A phenylalanine on a beta strand marks this site on bis(5'-adenosyl)-triphosphatase from sordariomyceta, beside a helix bearing leucines and arginines. The binder is a 71-residue miniprotein. All structures and binding outcomes here are computational predictions, not laboratory measurements.

Target sequence: MTTSDAPIRFGPFEVTEQVFLTTPHSFALVNLKPLIPGHVLVCPRAAHERLLDLSPDETADLLATVQLTQRLLARTYFGTGNGGAATSRDTASPSPSSGARGAGSFTVAVQDGPEAGQTVPHVHVHVIPRTRGDMVLKFYRCLL

Starting binder sequence: MKYKLYRVIIYTKDGTILRFIAKYYPDSKKWYFLAPSPKSLIGSDNFDDIESVKKIAPDIKKMIIEEIEEE

Folding the sequences together gives this model.
């Protein structure tokens, strides 16, 4: 380990080996026990407990990191067609939701505060690729 | 043919860092990119070569590729 950066922590947990993406103010990590395939977390590097504690720069970086994470996940779980606009596939099919910004659907959610289900006191944005027929009802029940 | 394992670290000019484990199959010249571990749910991607990774991380400043031993 010659050039590793300082350990990355998510709340009290060291998660360096789970991190696949870092930016100046954020990082993204794989869950060890995801709700469904592709469920990852995006967090500010500073261990702010609540969303309101983030500075404007941290907030902007966090959402940009979510966007990049979505692009990586889309490549894996939904295919990376050239933005769907490429003539490579079919000139025809403006099918469902013609995703202007990419393929696929995601749940992007923050449980901000203990009553909303926050259990680790470190802001984390859940990013979950969604497919027809996955565990939608269970997910909402867990939130309630 | 067999494959080799690599740790791939990509630094971009805007301060973004991507970290992957990769398998490289010399016979086919195919790369399979895994997130930080082989058990990752990000899965692998089938790139023709390492240059295709640049489409995900524009403005690469530095790329480190280090062969590792599997465990």
């Amino acid at each position: 380990m010659t050039t590793s950066d300082a350990p990355i922590r998510f709340g009290p947990f060291e998660v360096t080996e789970q991190v696949f993406l870092t930016t100046p103010h954020s990082f993204a990590l794989v869950n060890l026990k995801p709700l469904i395939p592709g469920h990852v977390l995006v967090c500010p590097r500073a261990a702010h407990e609540r969303l309101l504690d983030l500075s404007p720069d941290e907030t902007a970086d966090l959402l940009a990191t979510v966007q990049l994470t979505q692009r990586l996940l889309a490549r894996t779980y939904f295919g990376t067609g050239n933005g769907g606009a490429a003539t490579s596939r079919d000139t025809a099919s403006p099918s469902p939701s013609s995703g202007a910004r990419g393929a696929g659907s995601f749940t992007v959610a923050v449980q901000d505060g203990p009553e909303a289900g926050q259990t680790v006191p470190h802001v984390h944005v859940h990013v979950i690729p969604r497919t027809r027929g996955d565990m939608v009802l269970k997910f909402y029940r867990c939130l309630l | 043919m067999k494959y080799k394992l690599y740790r791939v670290i990509i630094y971009t000019k805007d301060g973004t860092i991507l970290r992957f484990i990769a398998k490289y199959y010399p016979d086919s010249k195919k790369w399979y990119f895994l997130a930080p571990s082989p058990k990752s749910l990000i899965g692998s991607d089938n790139f023709d070569d390492i240059e295709s990774v640049k489409k995900i991380a524009p403005d690469i400043k530095k790329m480190i590729i280090e062969e590792i031993e599997e465990e």

Initially, the binder's second strand pairs with the backbone of target Phe20 and Thr22, while its fourth strand and helix meet the target helix around Leu72, Arg75 and Thr76. Each variant makes replacements in the working design, the best binder so far, and is compared with it.

## Variant 1

Changing arginine 19 to proline, glycine 43 to serine and aspartate 45 to glycine weakens predicted binding, and no reliable placement emerges. Proline lacks the amide hydrogen for strand pairing with target Phe20, and glycine cannot keep the salt bridge to target Arg75. Either could matter, but the replacements are not separated.

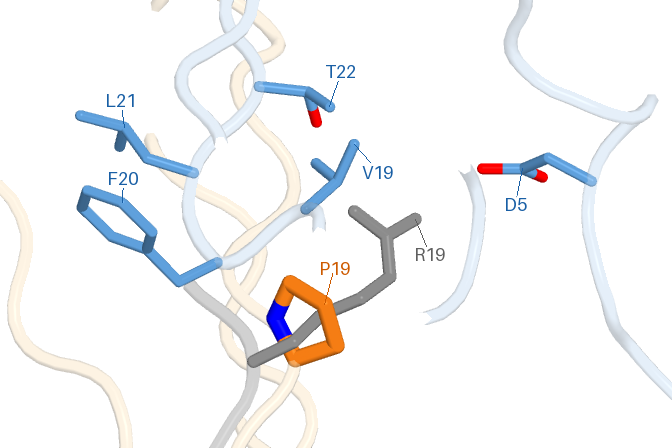
Arginine 19 (gray) to proline (orange), overlaid on the earlier pose, with target Phe20, Leu21 and Thr22 (blue). Dashes in these pictures mark polar contacts in a single prediction; the text follows the consensus of the predictions, so the two can differ.

## Variant 2

Changing alanine 57 to leucine raises predicted affinity. This loop position, previously without a steady contact, now reaches target Leu68, plausibly burying more nonpolar surface. The binder also shifts: its Leu18 gains target Phe20 and Leu72, and its Ser52 hydrogen-bonds to target Arg75 as binder Asp45 loses its salt bridge. This becomes the working design.

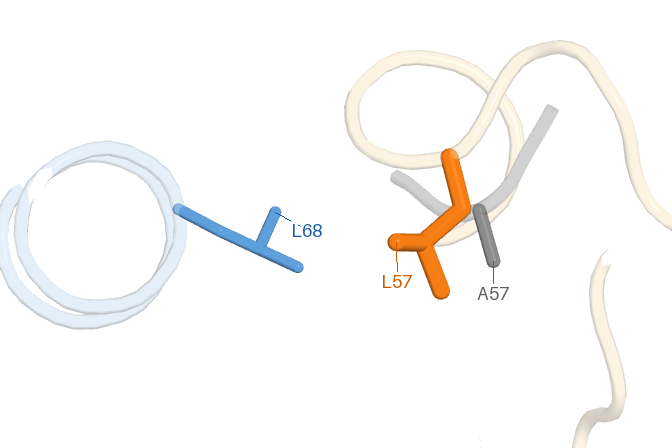
Alanine 57 to leucine, with target Leu68.

## Variant 3

With serine 40 changed to tyrosine, computed binding holds about level. Serine only grazes target Val30, whereas the ring lies against Val30 and Leu32. The extra contact brings no evident benefit, and serine stays.

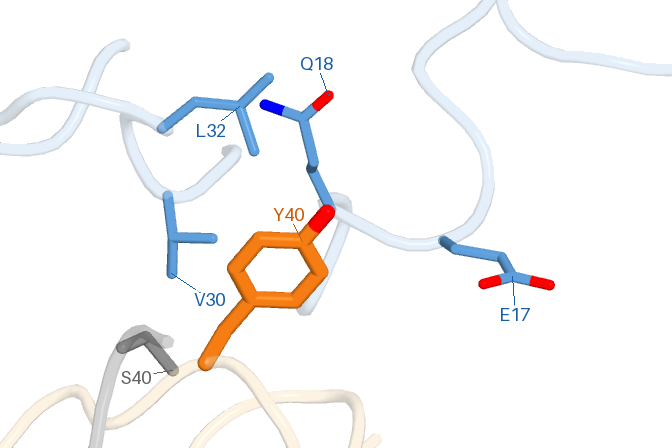
Serine 40 to tyrosine, with target Val30 and Leu32.

## Variant 4

On changing isoleucine 17 to leucine, leucine 18 to phenylalanine and leucine 57 to phenylalanine, the modelled interface deteriorates. Binder position 17 keeps its backbone bond, position 18 trades target Phe20 for Leu68, and position 57 moves from target Leu68 to Leu72. Two rings may crowd this patch, though no single replacement can be blamed.

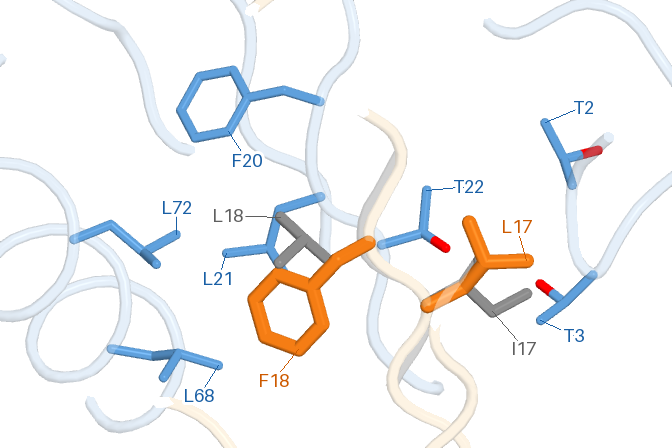
Leucine 18 to phenylalanine and isoleucine 17 to leucine, with target Leu21, Thr22, Leu68 and Leu72.

## Variant 5

Changing isoleucine 17 to serine leaves predicted affinity essentially unchanged. In a shifted pose, serine keeps the backbone pairing with target Thr22 and adds another hydrogen bond to it, perhaps offsetting its lower strand preference. Isoleucine is retained.

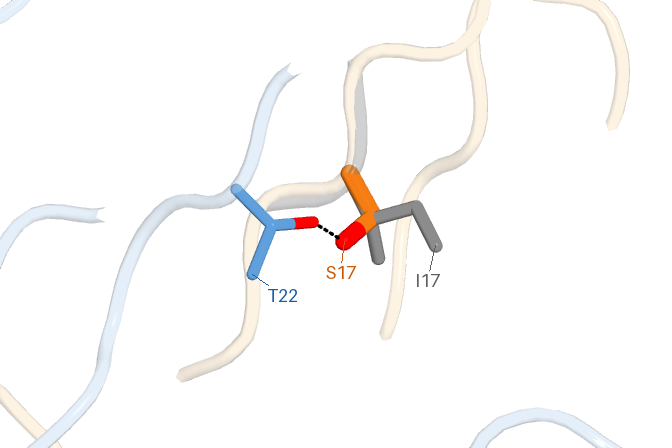
Isoleucine 17 to serine, with target Thr22.

## Variant 6

Changing serine 44 to isoleucine, aspartate 45 to isoleucine and serine 52 to glutamate strengthens predicted binding. The two fourth-strand positions, previously just brushing target Thr76, now form backbone hydrogen bonds with it. Binder Ile44 covers target Phe20, Leu72 and Leu73, and binder Ile45 meets target Leu72 and Arg75. From the binder helix, Glu52 turns a hydrogen bond with target Arg75 into a salt bridge. Nonpolar burial and charge pairing may both contribute, and all three replacements carry forward.

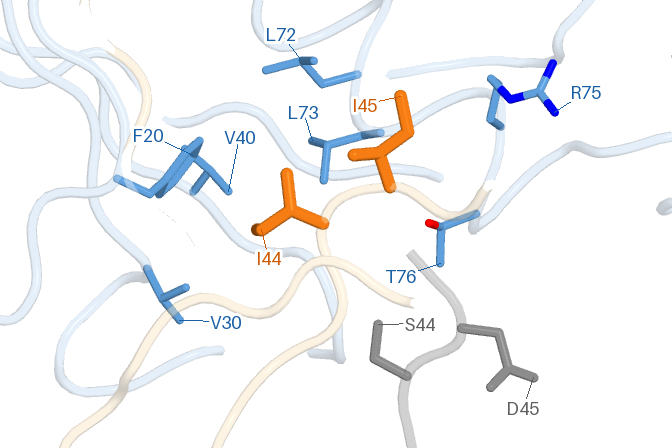
Serine 44 and aspartate 45 to isoleucine, with the earlier binder overlaid on the new pose, beside target Phe20, Leu72, Leu73, Arg75 and Thr76.

## Variant 7

After changing isoleucine 17 to methionine, proline 36 to alanine and proline 38 to alanine, computed binding goes down. Methionine adds contact with target Thr22 and binder Ala36 meets target Gln18, but binder Ala38 lets go of target Leu32. The pose shifts, drawing binder Phe20, Ala35 and Ile44 off target Phe20. Lost proline rigidity is one possible cause.

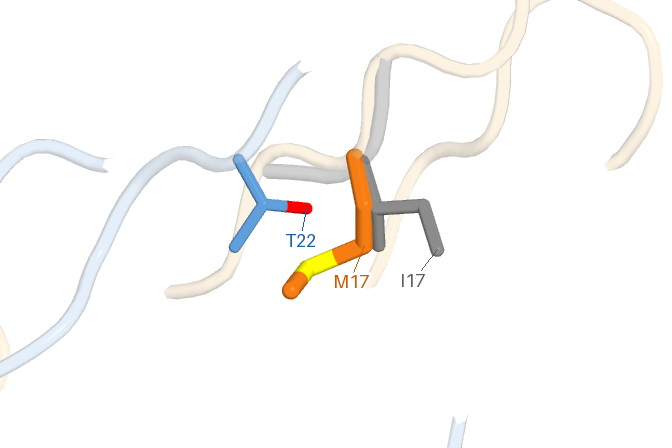
Isoleucine 17 to methionine, with target Thr22.

## Variant 8

Changing leucine 18 to tyrosine makes predicted binding far weaker. Tyrosine still touches target Leu21 and Leu72, but binder Leu57 loses target Leu68. A bulky ring with a polar hydroxyl probably fits poorly among these leucines.

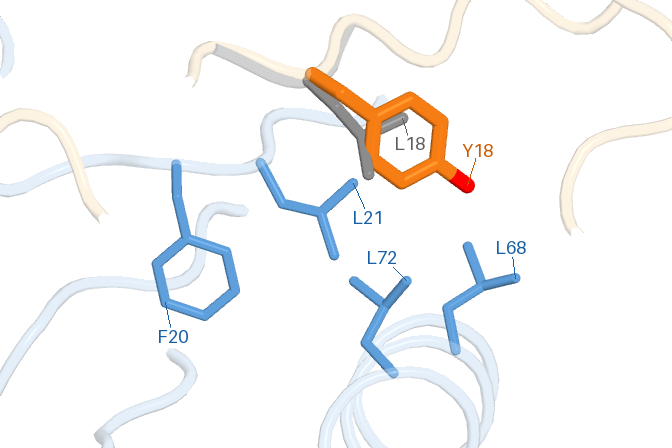
Leucine 18 to tyrosine, with target Leu21, Leu68 and Leu72.

## Variant 9

With asparagine 46 changed to glycine, predicted affinity is lower. Of its backbone hydrogen bonds with target Arg75 and Thr76, only the latter survives. Glycine's flexibility may loosen the binder's fourth strand.

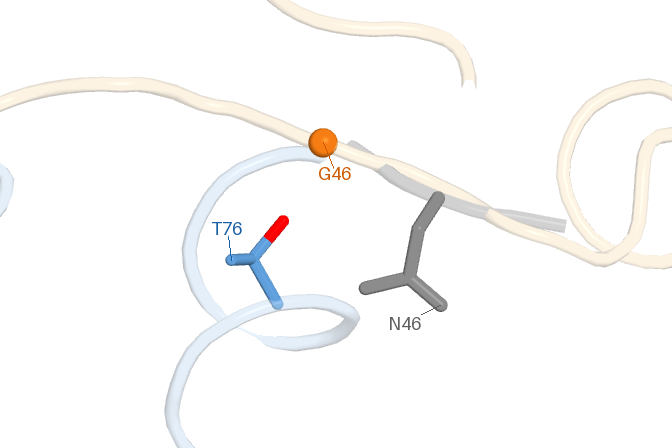
Asparagine 46 to glycine, with the earlier binder overlaid on the new pose, beside target Thr76.

## Variant 10

Changing leucine 18 to valine is expected to give a weaker binder. The shorter side chain loses target Leu72 and only skims Phe20 and Leu21. Alongside the tyrosine result, this suggests a space suited to leucine's size and shape.

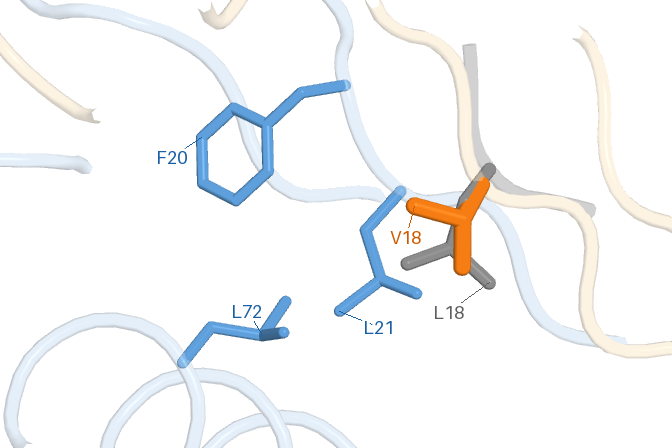
Leucine 18 to valine, with target Phe20, Leu21 and Leu72.

## Variant 11

When glutamate 52 changes to glutamine, computed binding goes down. The salt bridge with target Arg75 gives way to a hydrogen bond and some packing. Because the two side chains are similar in size, the charge probably matters.

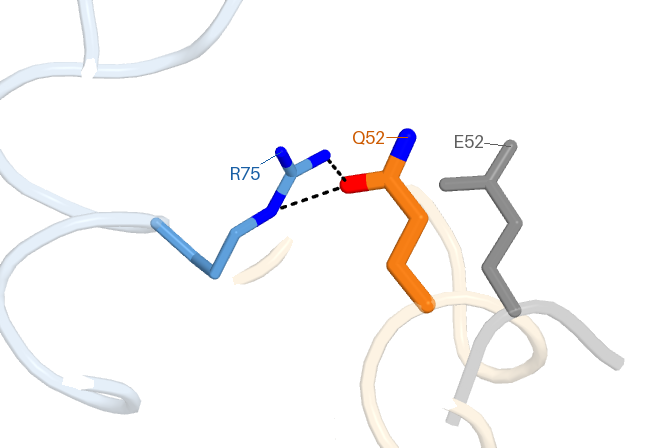
Glutamate 52 to glutamine, with target Arg75.

## Variant 12

On changing isoleucine 17 to asparagine, the modelled interface deteriorates. Backbone pairing with target Thr22 persists, but the pose shifts and binder Phe20 and Ile44 leave target Phe20. Since serine is tolerated in an earlier background, this rearrangement is a likelier cause than polarity alone.

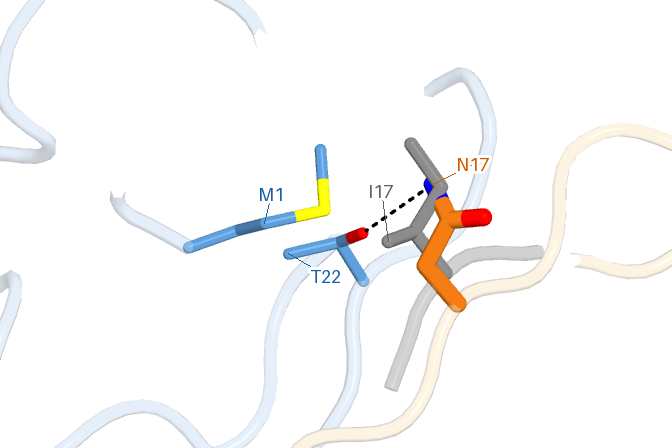
Isoleucine 17 to asparagine, with target Met1 and Thr22.

## Variant 13

Changing isoleucine 44 to methionine lowers predicted affinity. Methionine retains target Phe20, Leu73 and the backbone bond with Thr76, but misses Leu72. The stiffer, beta-branched isoleucine may better support the strand and its packing.

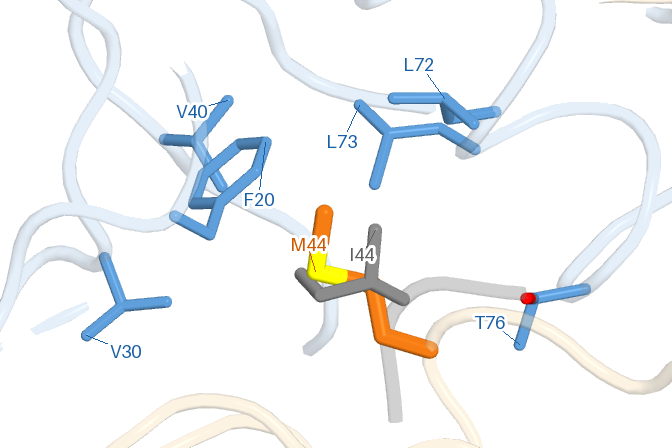
Isoleucine 44 to methionine, with target Phe20, Leu72, Leu73 and Thr76.

## Variant 14

Changing glycine 43 to alanine leaves computed binding about the same. The backbone hydrogen bond with target Tyr77 remains, and the methyl group finds no partner. The working design keeps glycine.

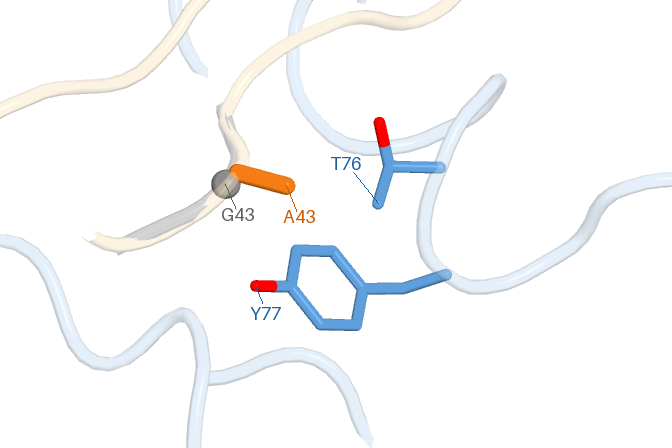
Glycine 43 to alanine, with target Thr76 and Tyr77.

## Variant 15

Together, isoleucine 9 to threonine, isoleucine 17 to threonine and isoleucine 44 to leucine weaken predicted binding. Binder position 9 has no lasting target contact either way, and position 17 keeps its backbone bond. Binder Leu44 loses isoleucine's packing and backbone bond, merely grazing target Leu73 and Thr76. That loss is a plausible cause, although the threonines could also affect the fold.

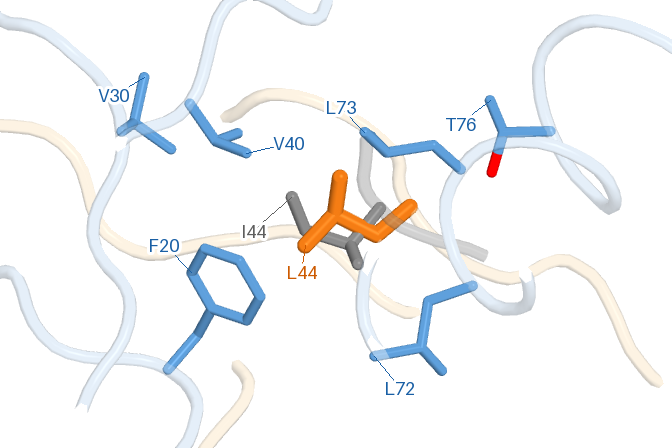
Isoleucine 44 to leucine, with target Phe20, Leu72, Leu73 and Thr76.

## Variant 16

With glycine 43 changed to leucine, the modelled interface improves. Leucine preserves the backbone bond with target Tyr77 and also rests against Thr76, apparently supplying reach that alanine lacks. The replacement is kept.

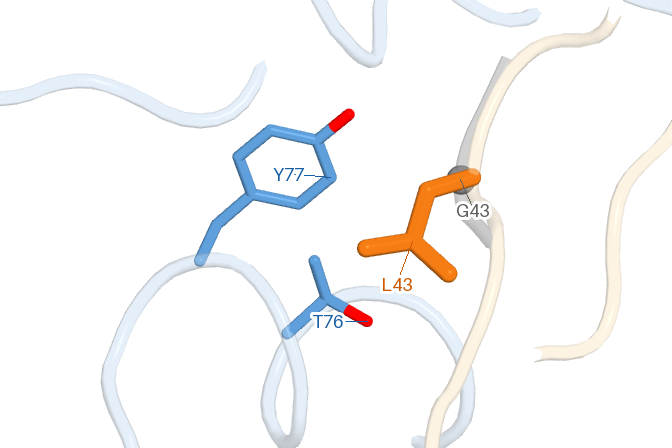
Glycine 43 to leucine, with target Thr76 and Tyr77.

## The resulting design

Variant 16 is the best overall, with far stronger predicted binding than the start. It carries the new binder residues Leu43, Ile44, Ile45, Glu52 and Leu57.

Final binder sequence: MKYKLYRVIIYTKDGTILRFIAKYYPDSKKWYFLAPSPKSLILIINFDDIEEVKKILPDIKKMIIEEIEEE

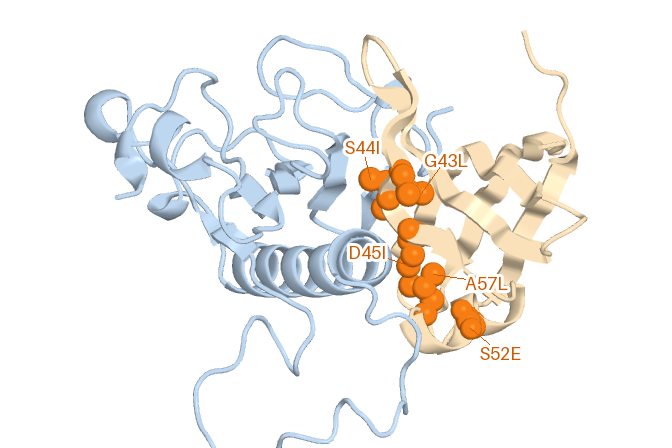
The whole final complex, with the target pale blue, the binder pale orange and side chains that differ from the start as orange spheres.

The predictions favor a binder with two sets of backbone hydrogen bonds: positions 17 and 19 with target Thr22 and Phe20, and positions 43 to 46 with target Arg75 to Tyr77. Around these, they favor well-fitted aliphatic side chains: leucine at 18 for target Leu21 and Leu72, leucine at 57 for target Leu68, leucine at 43 for target Thr76, and isoleucine at 44 for target Phe20 and Leu73. Isoleucine at 45 suits target Leu72 and Arg75, though it is never tested alone. A negative charge at 52 complements target Arg75.

In the binder, the predictions argue against tyrosine or valine at 18, methionine at 44, glycine at 46, asparagine at 17 and glutamine at 52. Proline within the pairing strand is probably also best avoided.